Mutating an antibody Fv against a bacterial stress protein

Target, a bacterial stress protein: MFRHIVLLAWTADATAEQKADAAAQLAKLPGAIPEIRHYEIGVDAGVNEGNHDLAVVADFDDVDGYLVYRDHPAHLAVITDYLKPILATRAAVQHQL

Starting Fv, heavy and light variable domains: VH: QVQLVESGGGVVRPGRSLRLSCAASGFTISDYTMNWVRQAPGKGLEWVAYIYRINGEIYYRDSVKGRFTISRDDSKNTLYLQMNSLRTEDTAVYYCARSHSGYGLEVYSEFGMAVWGLGTTVTVSS VL: DIVMTQSPLSLSVTPGEPASISCRSSQSLQDFGFLNFLDWYLQKPGHSPQLLIYLNKFRASGVPDRFSGSGSGTEYTLKISRVEAEDVGVYYCMQSEDFPYTFGQGTKLEIK

A model of the two together, with the target as the first chain:
């Protein structure tokens, strides 16, 4: 199993609706991309200052499954229409399970 | 058939106004991000204006900001460019162009200006 | 504004031979770790522009696989593996990383 983890932080001027739309569109990806074997999305709980705003964890059979997801039109649409307009920072790590 | 047809071009003197129309058929214009792109005689392409499908947010190039207004009329399935205070440097062929869509569950399409009209010519000269 | 610079501004190619067109941006167009917000357009003589490549990687519908995009960051190349007569026209790169969107100045391709 191959795990992809991404943390997203929104710009200061992102609206609550824009943030909610971004999370909602990301949550639809497992239904569109069968290579996603496990998928979790979480809004930061706000306990510590300096946390990112949203976490995504996606699991695939292997790197090739991740690459299909990465370049999938559904994923690209969420990035361009919902993430790019409001994204301040992104961090990612990928590892074997 | 997906089609974009521009109209409203013409010859006008500096300082005058024109309204360009772009009639869309074969798709619902409000489902797509729409653009105006122009090309001066013998010159390259220049992006002019953009109306974003999701929130209707509008962007202009600086040289037209305050003079040009992009809008759409969903009941007529038509994109507009109102051009006020025209200058000789606005002389160009004006194209409307359709970018990617948010079709319901089948939203995932090409991420560039994949559909273009034939253009309408605007000439601003004294 | 992000300035897009194409080279060469014109080229003449024998049918069946490869061609390459370079596009340089004044700022990085790379985002999300893997995407480059750079499109390629062809304007054939007497026609409206047509999309060839979007996000520097994906061919538009109906575009032959002899067209490909490469590069990242600030340096991009459109490659045509075997030029055909219908490839004549002016090629433009365009960045969609930041507003205003901006085109390169164009590269005229002619058949020799």
């Amino acid at each position: 199993m191959f795990r992809h983890i991404v943390l997203l932080a929104w710009t200061a001027d992102a609206t609550a609706e824009q943030k909610a739309d971004a999370a909602a569109q990301l949550a639809k990806l497992p239904g569109a991309i069968p290579e996603i074997r496990h998928y979790e999305i979480g809004v930061d709980a706000g306990v510590n200052e300096g946390n990112h705003d949203l976490a995504v964890v996606a699991d695939f059979d292997d790197v090739d499954g991740y690459l299909v997801y990465r370049d999938h039109p559904a994923h690209l649409a969420v990035i361009t229409d919902y993430l790019k307009p409001i994204l301040a920072t992104r961090a990612a790590v990928q590892h074997q399970l | 058939q997906v089609q974009l047809v521009e109209s409203g071009g013409g010859v006008v003197r500096p300082g005058r106004s024109l309204r360009l129309s772009c009639a869309a058929s074969g798709f619902t214009i409000s489902d797509y991000t729409m653009n105006w792109v122009r090309q001066a005689p013998g010159k390259g392409l220049e992006w002019v204006a953009y109306i974003y499908r999701i929130n209707g947010e509008i962007y202009y190039r600086d040289s037209v900001k305050g003079r040009f207004t992009i809008s759409r009329d969903d009941s007529k399935n038509t994109l507009y460019l109102q051009m006020n205070s025209l200058r000789t440097e606005d002389t160009a062929v004006y194209y409307c162009a359709r970018s990617h869509s948010g079709y319901g569950l089948e939203v995932y399409s090409e991420f560039g200006m994949a559909v273009w009209g034939l253009g309408t010519t605007v000439t601003v000269s004294s | 504004d992000i300035v897009m610079t194409q080279s060469p501004l014109s080229l003449s190619v024998t049918p069946g031979e490869p061609a390459s067109i370079s596009c340089r941006s004044s700022q990085s167009l790379q985002d999300f770790g893997f995407l480059n917000f750079l499109d390629w357009y062809l304007q054939k003589p007497g026609h409206s522009p047509q999309l060839l490549i979007y996000l520097n990687k994906f061919r538009a519908s109906g575009v032959p696989d002899r067209f490909s995009g490469s590069g990242s960051g600030t340096e991009y190349t459109l490659k045509i593996s075997r030029v055909e007569a219908e490839d004549v026209g002016v090629y433009y790169c365009m960045q969609s990383e930041d507003f205003p969107y901006t085109f390169g100045q164009g590269t005229k391709l002619e058949i020799k």

The site was a mostly helical stretch from Arg70 to Arg90. Light-chain loops covered a hydrophobic patch (Leu76, Ile79, Leu83, Leu87) and paired charges with Asp71 and Lys84, while heavy-chain loops reached from Pro73 to Tyr82. Binder residues carry H: or L:, target residues have no prefix, and numbering is sequential along each chain.

All structures and outcomes were computed, not measured in an assay. Each round mutated the best design so far, the parent, and its mutations were carried forward only if predicted binding improved.

1. Log: L:p.Ser96Ala vs the parent -> predicted equivalent. This CDR-L3 residue only grazed Lys84, as serine or as alanine, so the hydroxyl seemed to contribute little.

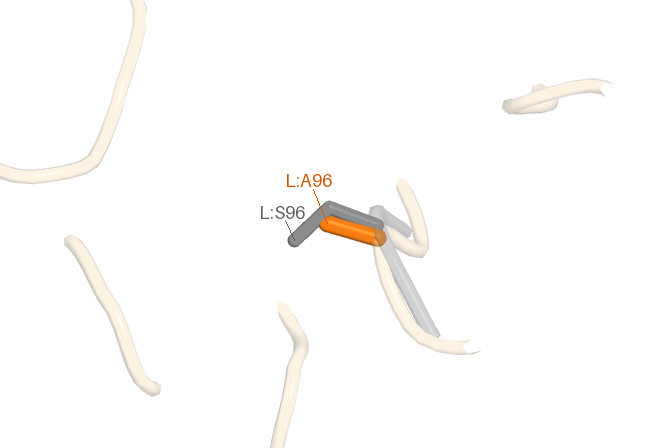
L:p.Ser96Ala, with the old side chain gray and the new one orange; target residues, blue in close-ups, were too distant to draw. Dashes in these pictures mark polar contacts in a single prediction; the text follows the consensus of the predictions, so the two can differ.

2. Entry note: the H:p.Arg53Tyr + H:p.Phe111Gly variant was predicted to bind about as tightly as the parent. In CDR-H2, tyrosine replaced a salt bridge to Asp81 with a hydrogen bond and packing. In CDR-H3, glycine gave up Leu76, Ala77 and Thr80, and L:Phe37 also lost Thr80. A gain may have offset a loss, or both mutations may have been neutral.

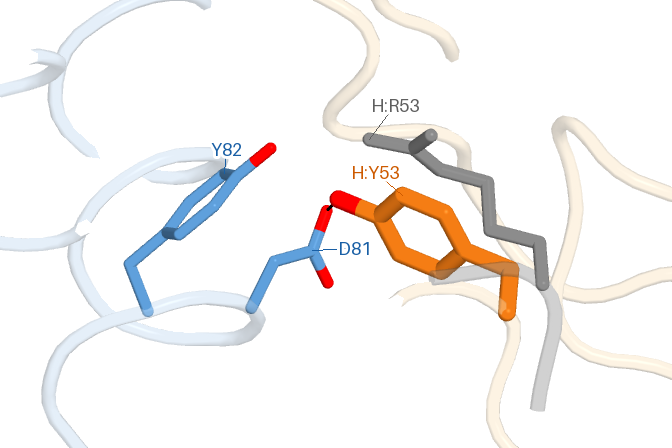
H:p.Arg53Tyr beside target Asp81 and Tyr82.

3. The takeaway for L:p.Asp31Gly + L:p.Phe32Gly + L:p.Gly33Lys + L:p.Phe37Leu: predicted binding deteriorated sharply. CDR-L1 lost the acid paired with Lys84, the ring covering Ile79, Leu83, Lys84 and Leu87, and the ring against Thr80 and Lys84. It also gained a positive charge at a position that had lain near Arg90. The variant could not be placed reliably, and no single mutation could be blamed.

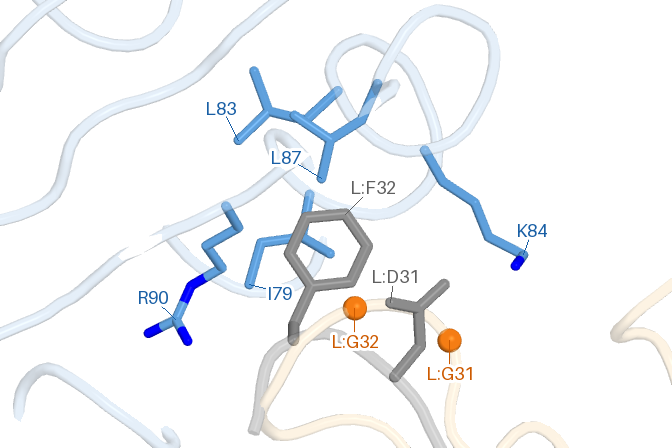
L:p.Phe32Gly + L:p.Asp31Gly, overlaid on the parent's pose, with target Ile79, Leu83, Lys84 and Leu87.

4. Log: H:p.His100Lys + H:p.Tyr108Val + L:p.Gly33Glu + L:p.Phe37Glu vs the parent -> predicted equivalent. In CDR-H3, H:Lys100 turned a hydrogen bond to Asp81 into a salt bridge and hydrogen-bonded to Thr80, while H:Val108 stayed against Pro73. L:Glu33 paired with Arg90, and L:Glu37 paired with Lys84 but left Thr80. Lost packing may have cancelled these gains, since L:Phe32 came off Lys84 and L:Phe34 off His75 and Leu76.

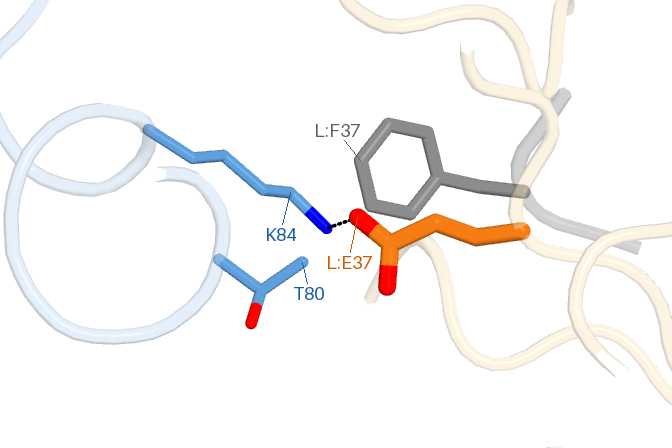
L:p.Phe37Glu beside target Thr80 and Lys84.

5. Entry note: H:p.Ile54Lys was expected to bind about as tightly as the parent. The CDR-H2 isoleucine had rested against Asp81 and Tyr82. Lysine found no lasting partner despite the nearby acid, and H:Arg53 lost its salt bridge to Asp81. These contacts appeared dispensable.

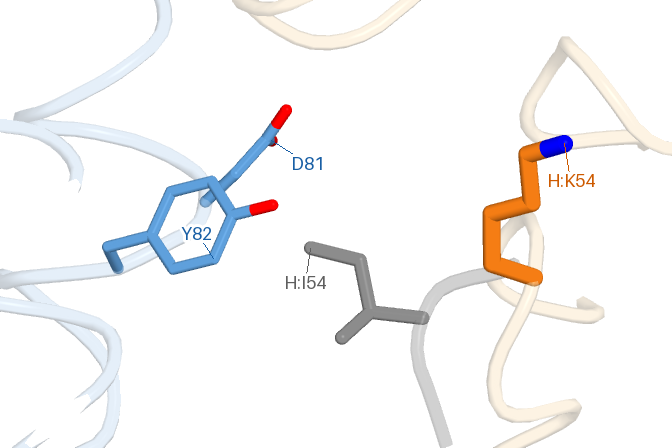
H:p.Ile54Lys with target Asp81 and Tyr82.

6. The takeaway for H:p.His100Arg: modelled binding held steady. Histidine's hydrogen bond to Asp81 gave way to arginine packing against Ala77, and H:Leu105 reached Ala32. Again, a positive charge near Asp81 did not guarantee a salt bridge.

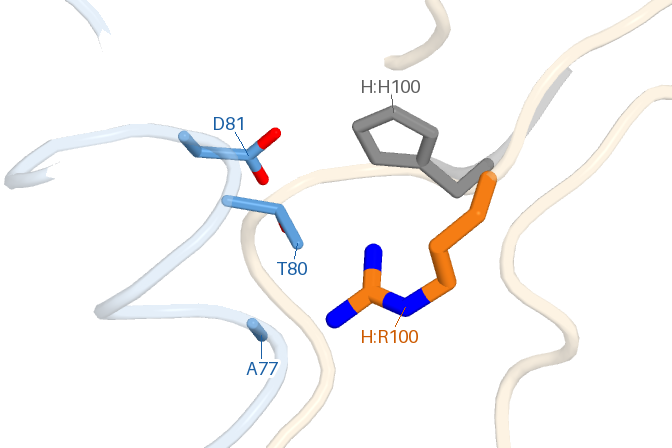
H:p.His100Arg with target Ala77, Thr80 and Asp81.

7. Log: H:p.Arg53Trp + H:p.Ile54Leu + L:p.Phe34Tyr + L:p.Phe58Lys vs the parent -> predicted worse. H:Trp53 exchanged the Asp81 salt bridge for a hydrogen bond and packing, and H:Leu54 kept only Tyr82. L:Tyr34 hydrogen-bonded to the Arg70 backbone but left His75, Leu76 and Ile79. In CDR-L2, L:Lys58 kept Leu76 but lost Asp71, and the salt bridge from L:Lys57 to Asp71 disappeared. The light-chain losses were a plausible cause, though none was isolated.

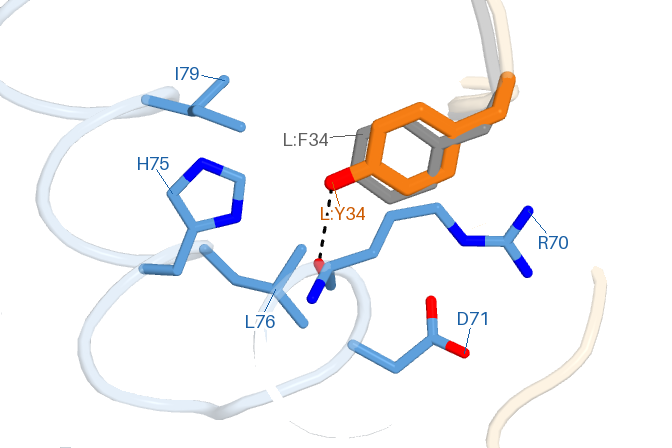
L:p.Phe34Tyr with target Arg70, His75, Leu76 and Ile79.

8. Entry note: L:p.Phe32Ile + L:p.Phe34Trp roughly matched the parent in predicted affinity. Isoleucine retained Ile79, Lys84 and Leu87 but not Leu83. Tryptophan retained Arg70 and Leu76 but not His75 or Ile79. The patch apparently accepted other bulky hydrophobic side chains.

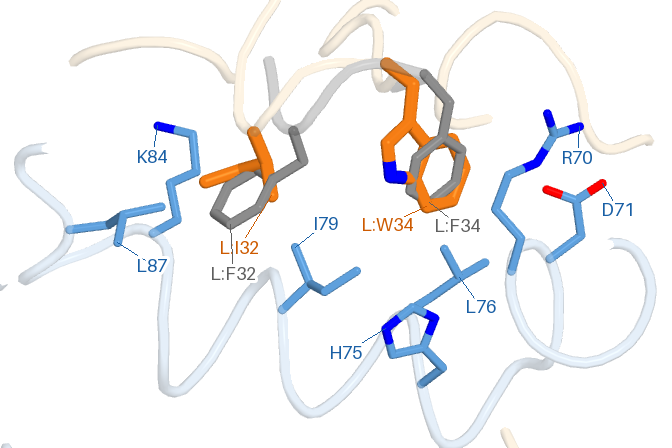
L:p.Phe32Ile + L:p.Phe34Trp with target Arg70, Leu76, Ile79, Lys84 and Leu87.

9. The takeaway for H:p.Tyr108Gly + L:p.Phe32Leu + L:p.Leu55Asn + L:p.Phe58Met: computed binding deteriorated greatly. Glycine abandoned Pro73, and L:Leu32 left the hydrophobic patch for Arg90. L:Met58 held only Asp71, and L:Phe34 also lost Leu76, which now met the polar L:Asn55 of CDR-L2. Stripping nonpolar cover from several places at once probably explained the drop.

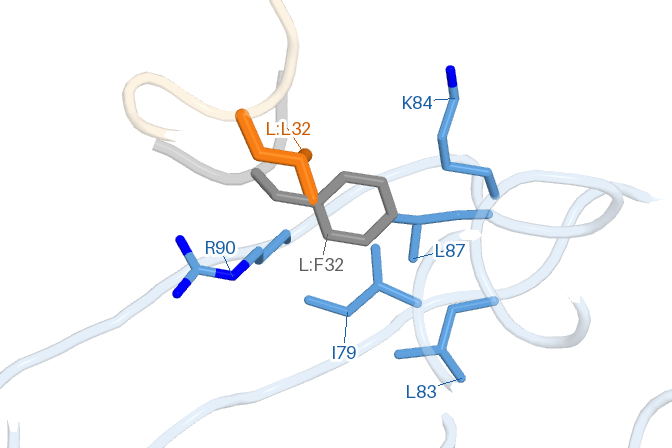
L:p.Phe32Leu with target Ile79, Leu83, Leu87 and Arg90.

10. Log: H:p.Ile54Leu + H:p.Phe111Leu vs the parent -> predicted equivalent. H:Leu54 kept Tyr82 but lost Asp81, against which H:His100 now packed. H:Leu111 kept Leu76 but lost Ala77 and Thr80. As in round 2, the H:Phe111 ring seemed replaceable.

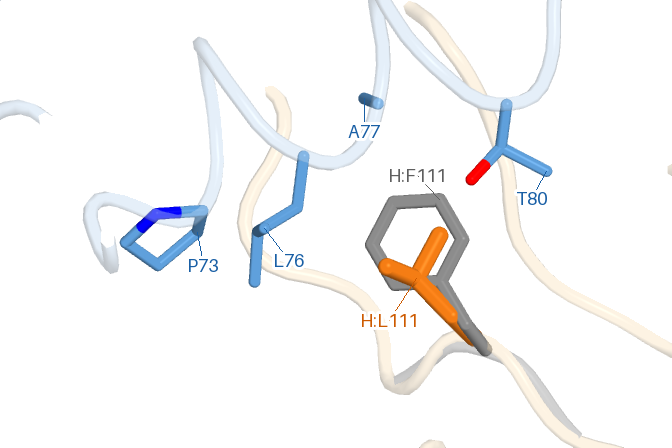
H:p.Phe111Leu with target Pro73, Leu76, Ala77 and Thr80.

11. Entry note: H:p.Asn55Asp + H:p.Tyr108Arg + L:p.Leu35His + L:p.Leu55Met was predicted to bind about as tightly as the parent. The heavy-chain mutations removed a faint contact with Gln18 and the packing against Pro73. In CDR-L1, L:His35 kept Leu76 but traded Ile79 for Arg70, hydrogen-bonding to its backbone, while L:Phe34 lost His75, Leu76 and Ile79. L:Met55 settled against Leu76, perhaps compensating.

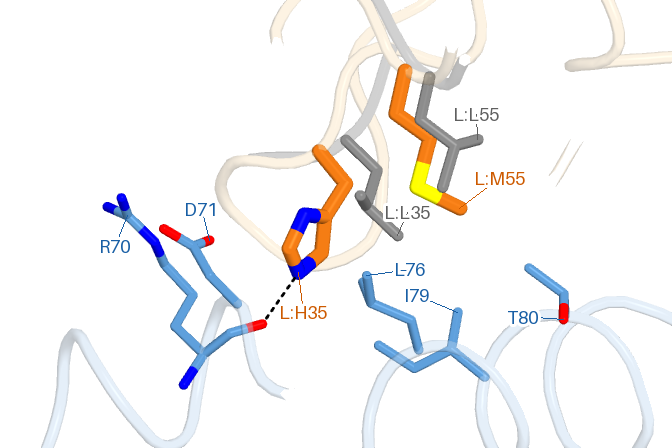
L:p.Leu35His + L:p.Leu55Met with target Arg70, Leu76 and Ile79.

12. The takeaway for L:p.Phe32Val + L:p.Leu35Thr + L:p.Phe37Glu + L:p.Glu97Arg: predicted binding fell steeply. Three hydrophobic CDR-L1 residues became smaller or polar, and the CDR-L3 acid that had paired with Lys84 became a like charge. No dependable binding geometry emerged, so lost packing and repulsion remained inferences. L:Glu37 had been tolerated with different partners in round 4.

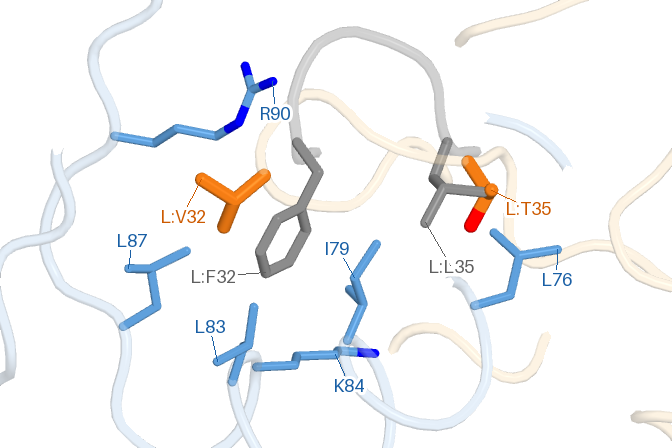
L:p.Phe32Val + L:p.Leu35Thr with target Leu76, Ile79, Leu83 and Leu87.

13. Log: H:p.Arg53Tyr + H:p.Tyr108Trp vs the parent -> predicted better. H:Tyr53 again replaced the Asp81 salt bridge with a hydrogen bond and packing. H:Trp108 lay against Pro73 as tyrosine had, and its broader ring may have covered the proline more fully. Neither mutation was tested alone, so the credit belonged to the pair. Both entered the parent.

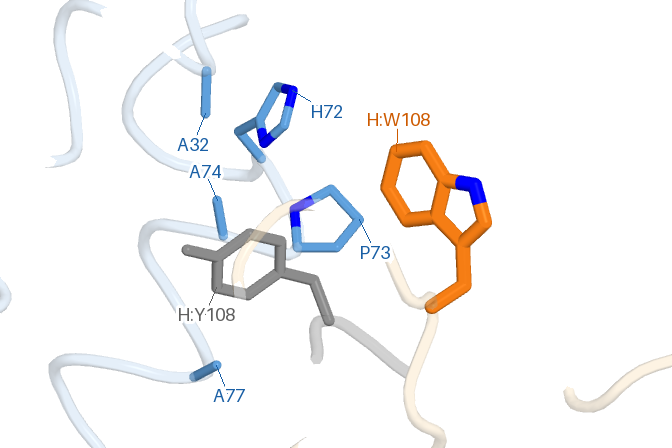
H:p.Tyr108Trp with target Ala32, His72, Pro73, Ala74 and Ala77.

14. Entry note: L:p.Gly33Leu was expected to bind less tightly than the parent. Like glycine, leucine only brushed Arg90, while L:Phe34 lost His75 and Leu76 and H:Phe111 lost Thr80. The added bulk probably shifted CDR-L1 for no return. L:Phe34 had lost the same contacts in round 4, but there L:Glu33 offered a salt bridge.

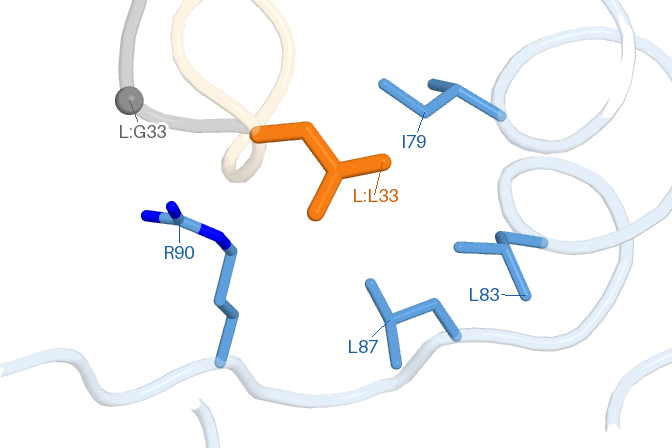
L:p.Gly33Leu, with the parent overlaid on the new pose, near target Ile79, Leu83, Leu87 and Arg90.

15. The takeaway for L:p.Leu35Tyr: modelled binding deteriorated. Leucine had covered Leu76 and Ile79. Tyrosine lay against Arg70, His75 and Leu76, hydrogen-bonding to His75 and the Arg70 backbone, but L:Phe34 lost His75, Leu76 and Ile79. The new ring apparently crowded out its neighbour. Round 11 had absorbed the same losses, perhaps through its smaller histidine or its accompanying mutations.

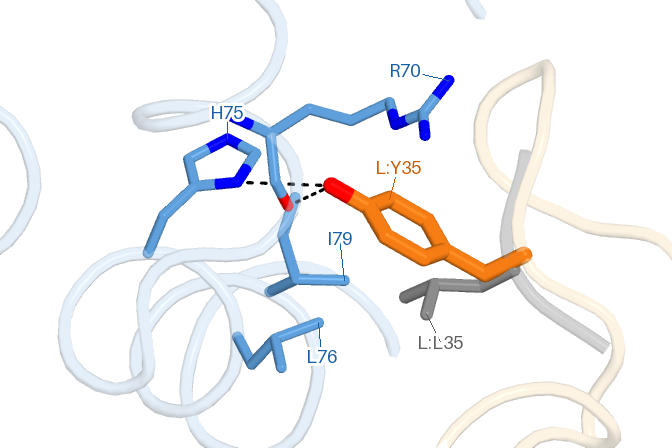
L:p.Leu35Tyr with target Arg70, His75, Leu76 and Ile79.

16. Log: H:p.Tyr52Phe vs the parent -> predicted better. This CDR-H2 tyrosine had hydrogen-bonded to Asp81, including its backbone, whereas phenylalanine simply packed there. Burying a hydroxyl costs its bonds to water, and the bonds to Asp81 may not have repaid that cost. The mutation was carried forward.

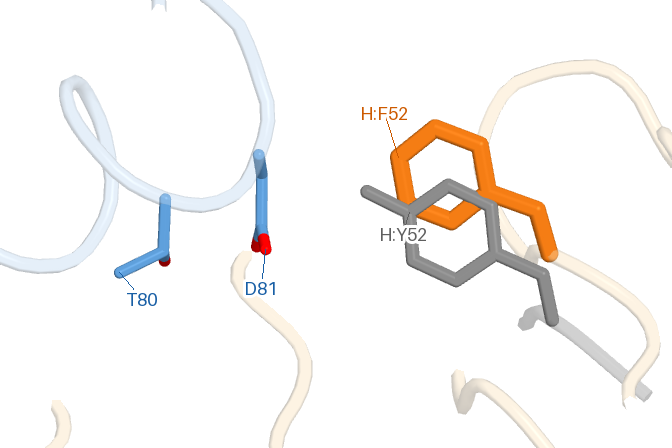
H:p.Tyr52Phe beside target Thr80 and Asp81.

17. Entry note: L:p.Phe37Tyr + L:p.Glu97Leu was predicted to bind less tightly than the parent. L:Tyr37 preserved the packing against Thr80 and Lys84 and added a hydrogen bond to Thr80. L:Leu97 kept its backbone hydrogen bond to Lys84 but could form no salt bridge, and the bridge from L:Asp31 vanished too. Replacing L:Glu97 seemed the likelier liability, though it was not isolated.

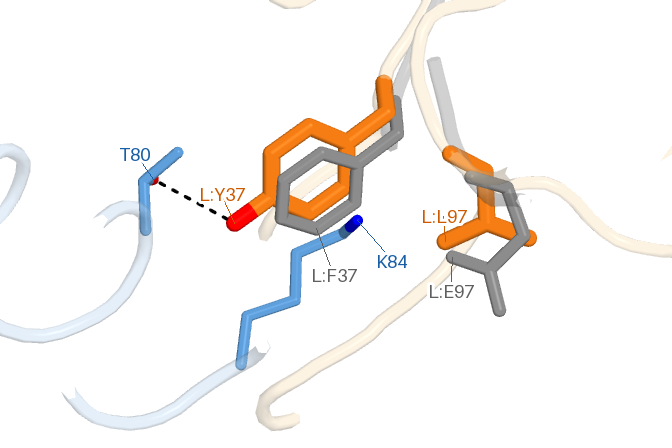
L:p.Phe37Tyr + L:p.Glu97Leu beside target Thr80 and Lys84.

18. The takeaway for H:p.His100Asp + H:p.Glu110Gln + L:p.Asp31Leu + L:p.Phe37Tyr: predicted binding improved. L:Leu31 packed against Lys84 in place of a salt bridge, L:Tyr37 again hydrogen-bonded to Thr80, and L:Ser96 gained a backbone hydrogen bond to Lys84. L:Glu97 lost its salt bridge too, so missing bridges alone probably did not explain round 17. Lysine's long hydrocarbon stem may have suited leucine. H:Asp100 gave up the Asp81 hydrogen bond, and neither H:Glu110 nor H:Gln110 held a stable contact, leaving their roles unexplained. All four mutations were kept.

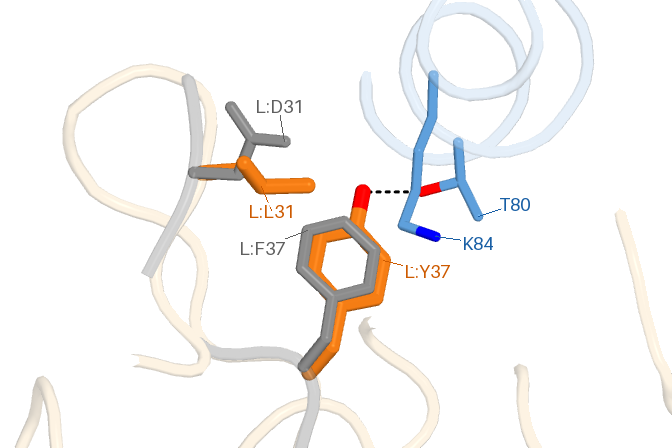
L:p.Asp31Leu + L:p.Phe37Tyr beside target Thr80 and Lys84.

The best design came from round 18 and was predicted to bind far better than the start. It carried H:p.Tyr52Phe + H:p.Arg53Tyr + H:p.His100Asp + H:p.Tyr108Trp + H:p.Glu110Gln + L:p.Asp31Leu + L:p.Phe37Tyr.

Final Fv: VH: QVQLVESGGGVVRPGRSLRLSCAASGFTISDYTMNWVRQAPGKGLEWVAYIFYINGEIYYRDSVKGRFTISRDDSKNTLYLQMNSLRTEDTAVYYCARSDSGYGLEVWSQFGMAVWGLGTTVTVSS VL: DIVMTQSPLSLSVTPGEPASISCRSSQSLQLFGFLNYLDWYLQKPGHSPQLLIYLNKFRASGVPDRFSGSGSGTEYTLKISRVEAEDVGVYYCMQSEDFPYTFGQGTKLEIK

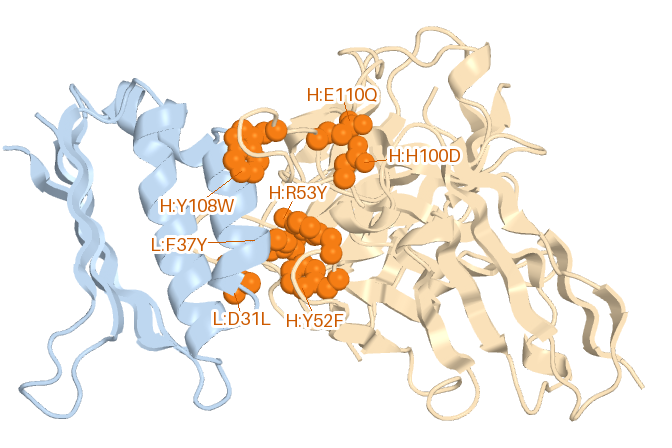
The whole final complex, target pale blue and binder pale orange, with side chains that differ from the start as orange spheres.

Against this target, the predictions favored broad hydrophobic cover from the light chain. L:Phe32 covered Ile79, Leu83 and Leu87, L:Phe34 and L:Leu35 shared Leu76 and Ile79, and L:Phe58 met Leu76 beside the salt bridge from L:Lys57 to Asp71. Around Thr80 and Lys84, the preferred combination was nonpolar L:Leu31, hydrogen-bonding L:Tyr37, and backbone bonds from L:Ser96 and L:Glu97.

On the heavy chain, the predictions favored aromatic rings: H:Phe52 and H:Tyr53 at Asp81, and H:Trp108 at Pro73. Only the gain from H:Phe52 was isolated. H:Ile54, H:His100 and H:Phe111 tolerated replacement, and adding complementary charges brought no clear benefit.

The predictions argued against leucine in place of L:Gly33, tyrosine in place of L:Leu35, and making several light-chain hydrophobic residues smaller or polar together. Replacing L:Phe58 or L:Glu97 also looked risky, although both were changed only in combinations. Overall, the predictions favored new hydrogen bonds that left the hydrophobic patch covered.